The target is a NUDIX domain-containing protein.

Target sequence: MNTRVQTRVSAYAVAVEDGQLLLARLSDASPVFTPGLWHLPGGGIDPGEQPVEALARELREETGLELVAARLLDARTYAVQRHGIDWNLTALFYAVDLKAGAPVVVETDGSTDAAVWIPLADLDDSLLSPAAADALRLLAPSP

Starting nanobody (VHH) sequence: EVQLVESGGGVVQPGGSLRLSCVASRIIPRISSAAWYRQTPGNQRDWLATISLKGTQIYADSVKGRFTVSRDNAKNTVYLQMNSLRPEDTALYYCRDDKREYWGQGTLVTVSS

Predicted structure:
Amino acid sequence: MNTRVQTRVSAYAVAVEDGQLLLARLSDASPVFTPGLWHLPGGGIDPGEQPVEALARELREETGLELVAARLLDARTYAVQRHGIDWNLTALFYAVDLKAGAPVVVETDGSTDAAVWIPLADLDDSLLSPAAADALRLLAPSP
Amino acid sequence: EVQLVESGGGVVQPGGSLRLSCVASRIIPRISSAAWYRQTPGNQRDWLATISLKGTQIYADSVKGRFTVSRDNAKNTVYLQMNSLRPEDTALYYCRDDKREYWGQGTLVTVSS
């Protein structure tokens, strides 16, 4: 196997409350997407985890919020080249319900350095990671 | 050279105000989403505020209500208005375009009596 190519399967939370989307700011520790972009809470599925288990773990670490329910919305793949690595990322998007609470980043050396609710009307492509932008399109009504 | 240049730092008394500027070089035709950071010696850079291309503002809790980020797209410039400054705000301040992974030299803010 060529060591420049890495495969990763990740679970991401699409949480919408009061017209606001929960987003997590990528830190300089982000391995795949550009630091500073606003991404969906979530991350890689560890060996031995189901996707919803990884999602609950990442939500707790990145936002301090507890997952109540999750429903699979879509899956998409991304080819991203970063730091000499060719990433082949499969992203699983889940609609989630969360326990009430203010988001707080719990991890101290992870890929997320802020978590906030942002009104959907205020989002634009300049803020968002590619996966977060796709998730926003999943929320749009079909014609 | 691809570069954002910070300016406007200086020495100010507690309770004072400063306005920092972040100006793009000609190599950056338009700043996309941009963010302000600060750093003290021996520590990681702390994120303070983000402004999107459309003008959406997002703040870290530590500066909400005291700092305001804004932009002037005609001048390809982002600003940080800092009010009610405290000694704890003493730091080197940086801006970065979120589509580019580059750090300038920063601008020093000193808050002291």

All structures and outcomes here are computed rather than measured, with the effect of each replacement inferred from a prediction of the interface.

## Round 1

What happens with S33G + K54G, which puts glycines into the binder's CDR1 and CDR2?

Result: The variant is predicted to bind far worse, and the starting design remains the running best. Binder S33 originally rests against target S126, and binder K54 against target D124. With both side chains gone, no reliable binding arrangement emerges. Lost contact and more flexible loops are plausible causes, but neither replacement can be blamed alone.

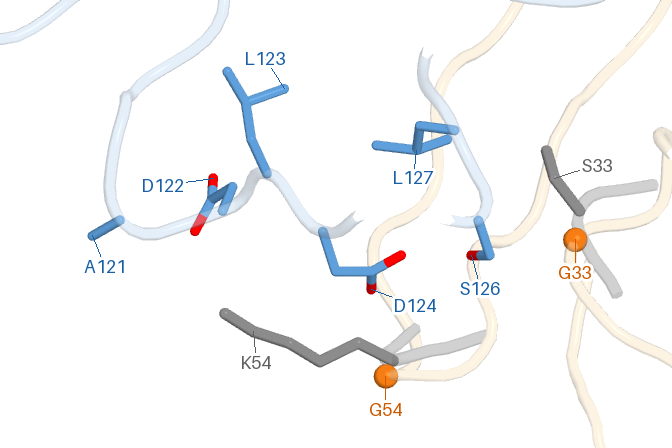
S33G + K54G near target D122, D124, S126 and L127, with old side chains in gray, new ones in orange and target residues in blue. The close-ups each come from a single predicted structure, whose polar contacts are dashed; only those that persist from model to model count as bonds in the text.

## Round 2

How does R96Y + E101S, which removes two charges from CDR3, affect the binder?

Result: Predicted binding is far worse, so the pair is dropped. In the running best, binder R96 forms a salt bridge with target D28, though it also lies near the positive target R25. Binder E101 pairs with target R82 and touches target T34. Neutral side chains cannot keep these bridges, which may be why the variant has no dependable placement.

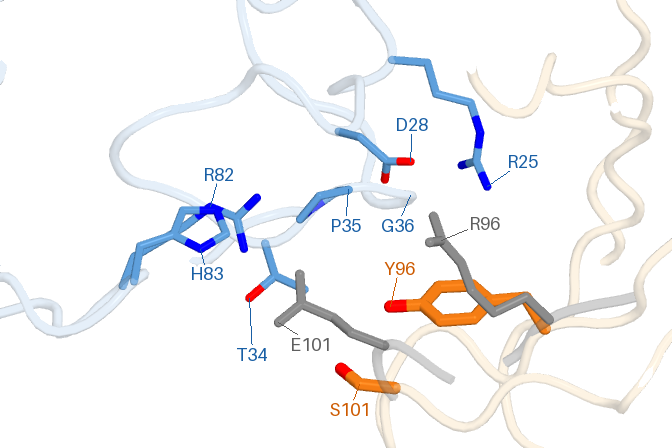
R96Y + E101S with target R25, D28, T34 and R82.

## Round 3

What follows from T50Y + R96G, in CDR2 and CDR3?

Result: This design is predicted to bind far worse and is set aside. Binder T50 only grazes target R25, W38 and L127, and a tyrosine ring may be too bulky for that space. Glycine also removes the side chain that bridges to target D28. The modelled complex is too uncertain to separate these effects.

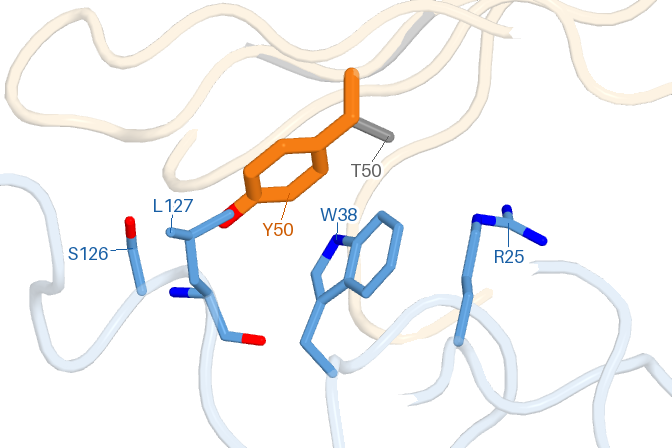
T50Y laid onto the earlier design's pose, beside target R25, W38, S126 and L127.

## Round 4

How does the binder fare with S33Y + K54A, a larger side chain in CDR1 and a smaller one in CDR2?

Result: It is expected to bind far worse, and the running best stands. The original contacts with target S126 and D124 give way to an uncertain placement. Tyrosine might crowd the former, while alanine offers no positive charge to the latter.

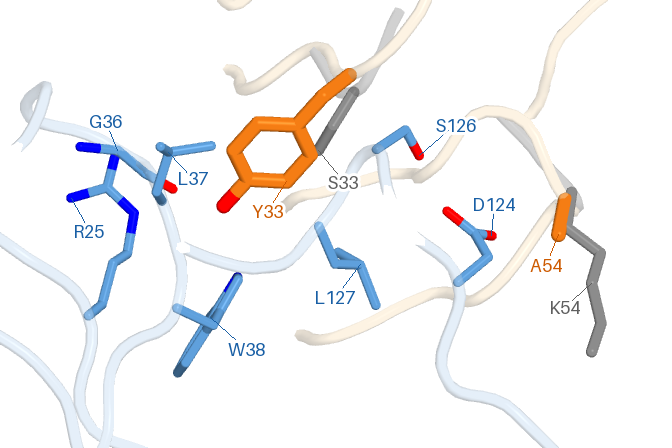
S33Y + K54A overlaid on the earlier design's pose, with target residues including W38, D124 and S126.

## Round 5

What does Y59I do in CDR2?

Result: Predicted binding is about the same, and the replacement is not kept. Neither tyrosine nor isoleucine makes a lasting target contact here. Elsewhere, binder Y37 gains a hydrogen bond to target D113 and binder Q44 meets target D109. Binder S33 and L53 lose their contacts with target S126, and binder Y37 stops packing against target R25. These shifts may cancel out.

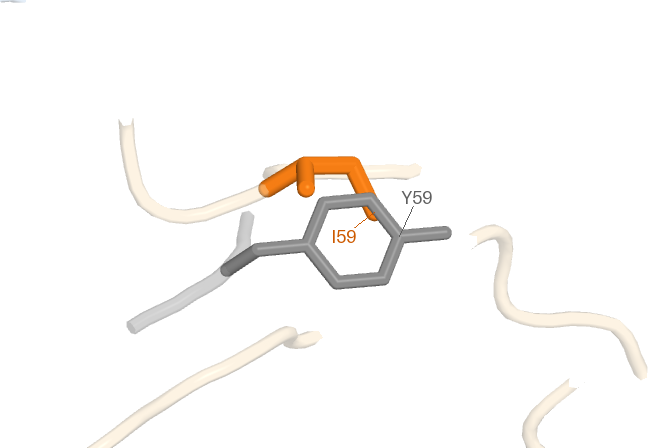
Y59I, with no target residue close enough to be drawn.

## Round 6

What is the effect of S52D, which adds a negative charge to CDR2?

Result: The binder is predicted to bind far worse, so serine stays. Binder S52 hydrogen-bonds to target D124 and lies against target L127, whereas the aspartate variant cannot be placed reliably. Repulsion from target D124 and nearby D122 is a reasonable inference, though the added size could also matter.

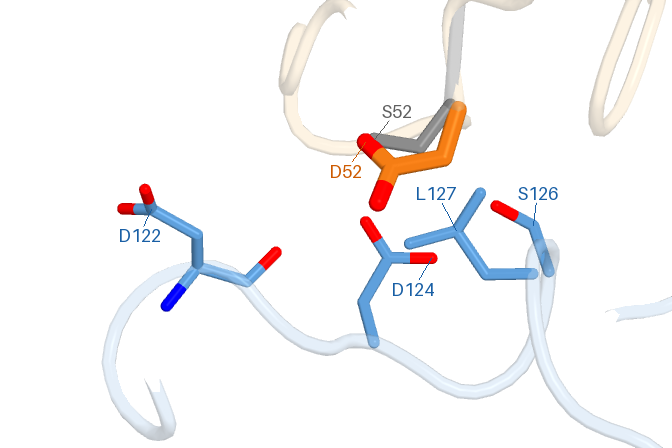
S52D laid onto the earlier design's pose, near target D122, D124, S126 and L127.

## Round 7

How does T50M, a longer, nonpolar side chain in CDR2, compare?

Result: It is predicted to bind better and becomes the running best. Methionine brushes the same target residues as threonine, R25, W38 and L127, so local contacts do not explain the gain. Its flexible chain may simply suit the tryptophan and leucine surfaces.

In the binder's framework, Y37 gains a hydrogen bond to target D113, while binder Q44 touches target T108 and hydrogen-bonds to target D109. Binder S33 and Y37 lose their packing with target S126 and R25 respectively, and binder S52 loses its hydrogen bond to target D124.

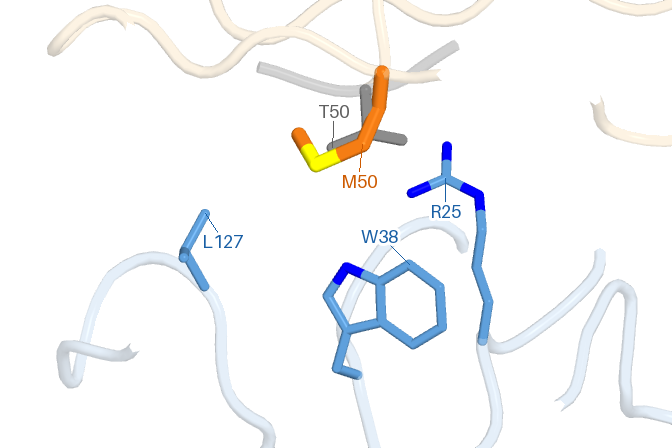
T50M beside target R25, W38 and L127.

## Round 8

With M50 in place, what comes of K54S + Q57R in CDR2?

Result: Modelled binding is worse, and neither replacement is carried forward. In the running best, binder K54 forms a salt bridge with target D124, but serine makes no stable contact. Binder position 57 engages the target as neither glutamine nor arginine, so the relocated charge apparently does not compensate. The hydrogen bond from binder Q44 to target D109 also disappears.

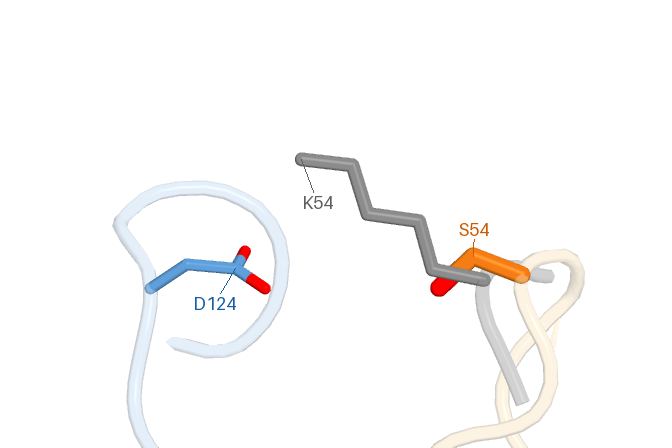
K54S with target D124.

## Round 9

What happens when A35W places a tryptophan in CDR1?

Result: The prediction is for far worse binding, so alanine is retained. Binder A35 lies just within reach of target R25, and the variant has no convincing fit to the target. A space that accommodates a methyl group probably cannot take an indole ring.

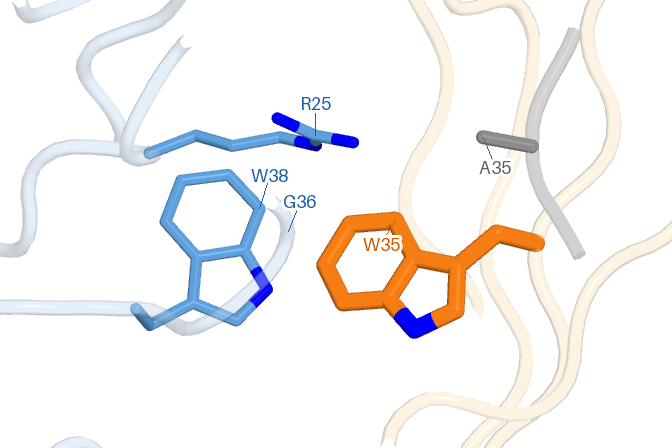
A35W near target R25, G36 and W38.

## Round 10

How does the binder respond to T56V + R100N, in CDR2 and CDR3?

Result: The pair is predicted to bind better and joins M50 in the running best. Binder T56 only skims target D122 and L127, while valine sits snugly against both. Exchanging a hydroxyl for a methyl may suit the leucine. Binder position 100 has no lasting contact before or after, and binder R96 now lies near the like-charged target R25. The gain cannot be assigned to either replacement alone.

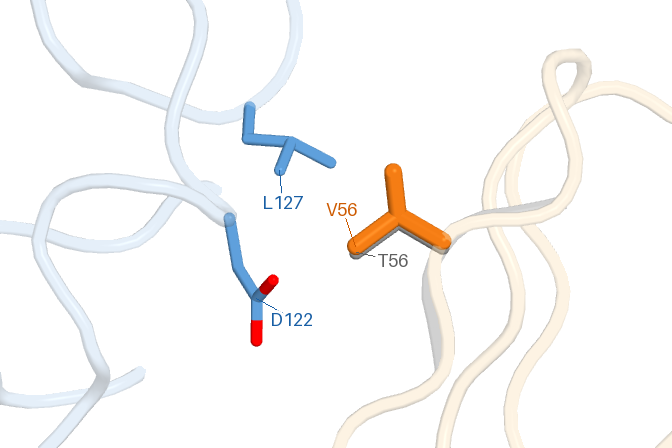
T56V beside target D122 and L127.

## Round 11

What does S52I + Y59M do to the design through CDR2?

Result: It is predicted to bind far worse and is discarded. Binder S52 has only a glancing contact with target L127, as binder Y59 does with target V116, and the variant's contacts cannot be read reliably. Since position 59 tolerates isoleucine in round 5, bulk at binder position 52 is the likelier cause, though it is not isolated here.

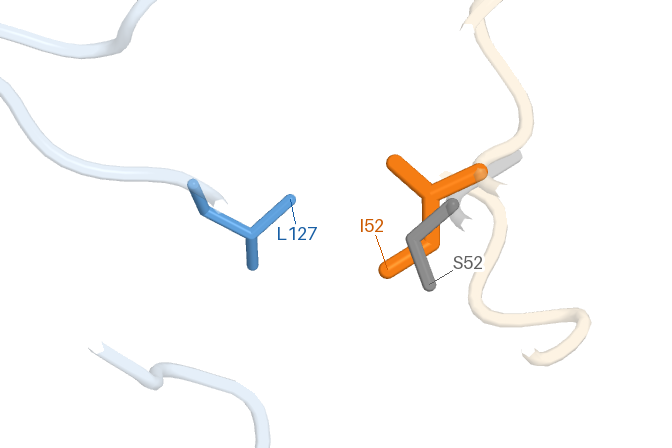
S52I next to target L127.

## Round 12

What follows when D98E + E101K lengthens one CDR3 acid and reverses the charge of another?

Result: Far worse binding is predicted, leaving the running best unchanged. Binder D98 forms a salt bridge with target R25 and touches target G36, while binder E101 pairs with target R82 and touches target P35. The variant finds no trustworthy placement. Lysine would probably repel target R82, and the longer glutamate may misalign the other bridge.

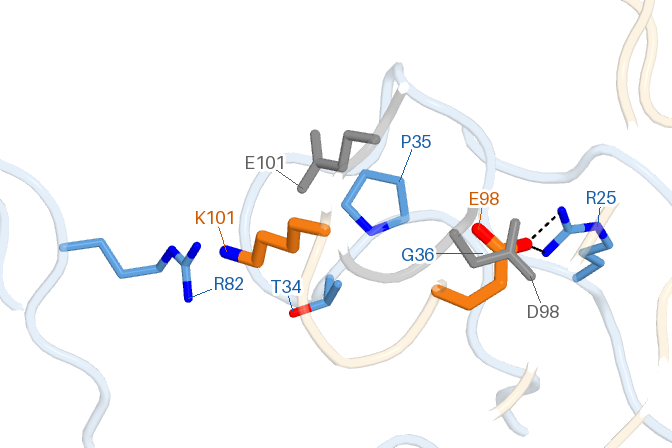
D98E + E101K with target R25, P35, G36 and R82.

## Round 13

How does S33N + V56T fare, changing CDR1 and restoring a threonine in CDR2?

Result: This variant is predicted to bind better and takes over as the running best. Binder S33 has no stable contact at this stage, but asparagine hydrogen-bonds to the backbone of target S126, plausibly thanks to its longer reach. Binder T56 returns to light contact with target D122 and L127. The new bond is an appealing explanation, although neither replacement is tested alone.

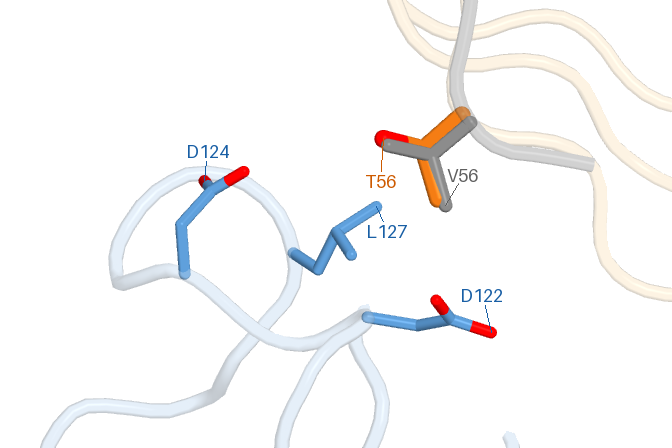
V56T near target D122, D124 and L127.

## Round 14

What is the effect of S52R, which adds a positive charge to CDR2?

Result: Binding is expected to be far worse, so serine stays. Binder S52 lightly touches target L127, and with arginine the complex becomes uncertain despite the acidic target residues nearby. Acidic, nonpolar and basic replacements here all accompany large losses, which suggests a limit on size more than a charge preference.

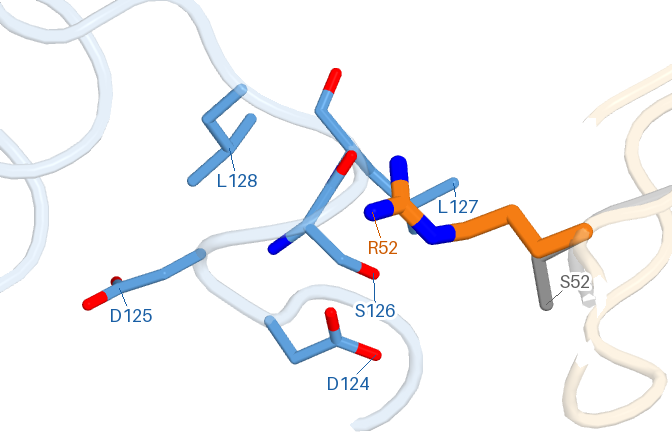
S52R overlaid on the earlier design's pose, beside target D124, D125, S126 and L127.

## Round 15

What happens with I58R, further along CDR2?

Result: The variant is predicted to bind far worse and is not kept. Binder I58 nestles against target W38 and I118, whereas the arginine variant has no well-defined position. This hydrophobic patch probably cannot repay the cost of stripping water from a charged group.

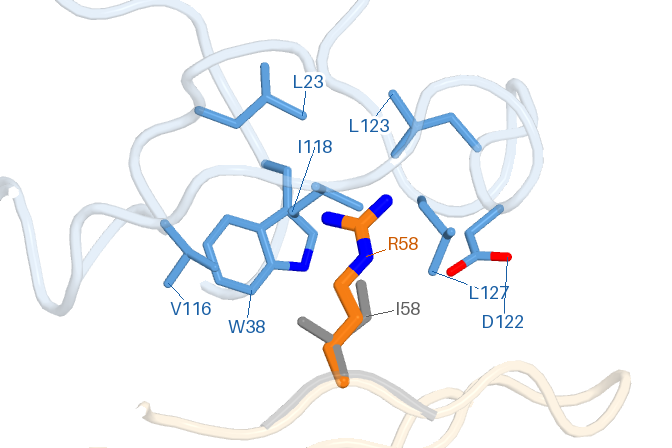
I58R laid onto the earlier design's pose, with target residues including W38, V116 and I118.

## Round 16

How does S32D + L53K, adding opposite charges to CDR1 and CDR2, compare?

Result: Predicted binding is essentially unchanged, and the running best stays. Neither binder position holds a lasting target contact before or after, which may explain the tolerance. Binder E101 comes near the like-charged target D28 without an evident net cost.

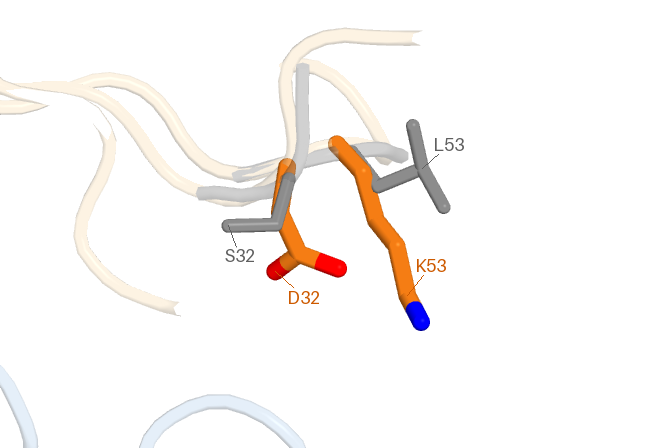
S32D + L53K, with no target residue near enough to be drawn.

## The overall best

The best design comes from round 13 and is predicted to bind far better than the start, with a confidently modelled interface. It carries S33N + T50M + R100N, position 56 having returned to threonine.

Final sequence: EVQLVESGGGVVQPGGSLRLSCVASRIIPRISNAAWYRQTPGNQRDWLAMISLKGTQIYADSVKGRFTVSRDNAKNTVYLQMNSLRPEDTALYYCRDDKNEYWGQGTLVTVSS

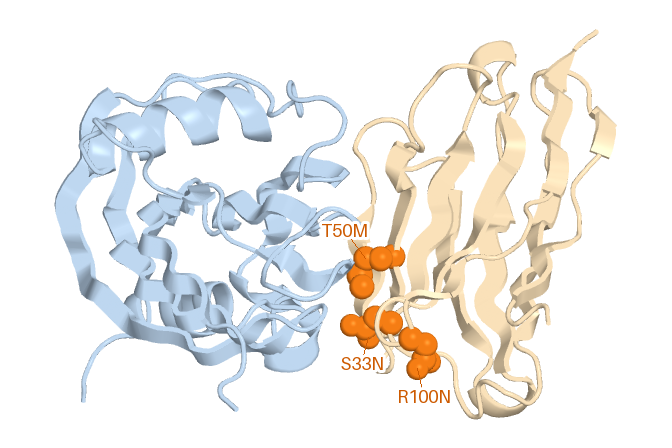
The whole final complex, with the target in pale blue, the binder in pale orange and the side chains that differ from the start as orange spheres.

## What this target wants

The predictions favor nonpolar side chains around target W38. Binder W47 lies against target R25, W38, A114 and V116, and binder I58 against target W38 and I118. At binder position 50 they favor methionine, the only replacement that improves the design on its own, which ends up against target L127.

They also favor keeping the CDR3 charges, with binder R96, D98 and E101 paired with target D28, R25 and R82 respectively. Framework hydrogen bonds complete this network, linking binder Y37 to target R25 and D113, binder Q44 to target D109, and binder W103 to target D28. Asparagine appears to suit binder position 33, facing target S126, and lysine binder position 54, near target D124, though both judgments rest on paired replacements.

The predictions argue against enlarging binder S52, placing a bulky ring at binder A35, putting a positive charge at binder I58, or disrupting the CDR3 salt bridges. Tyrosine at binder position 33 or 50 is also suspect, although each appears only alongside another replacement.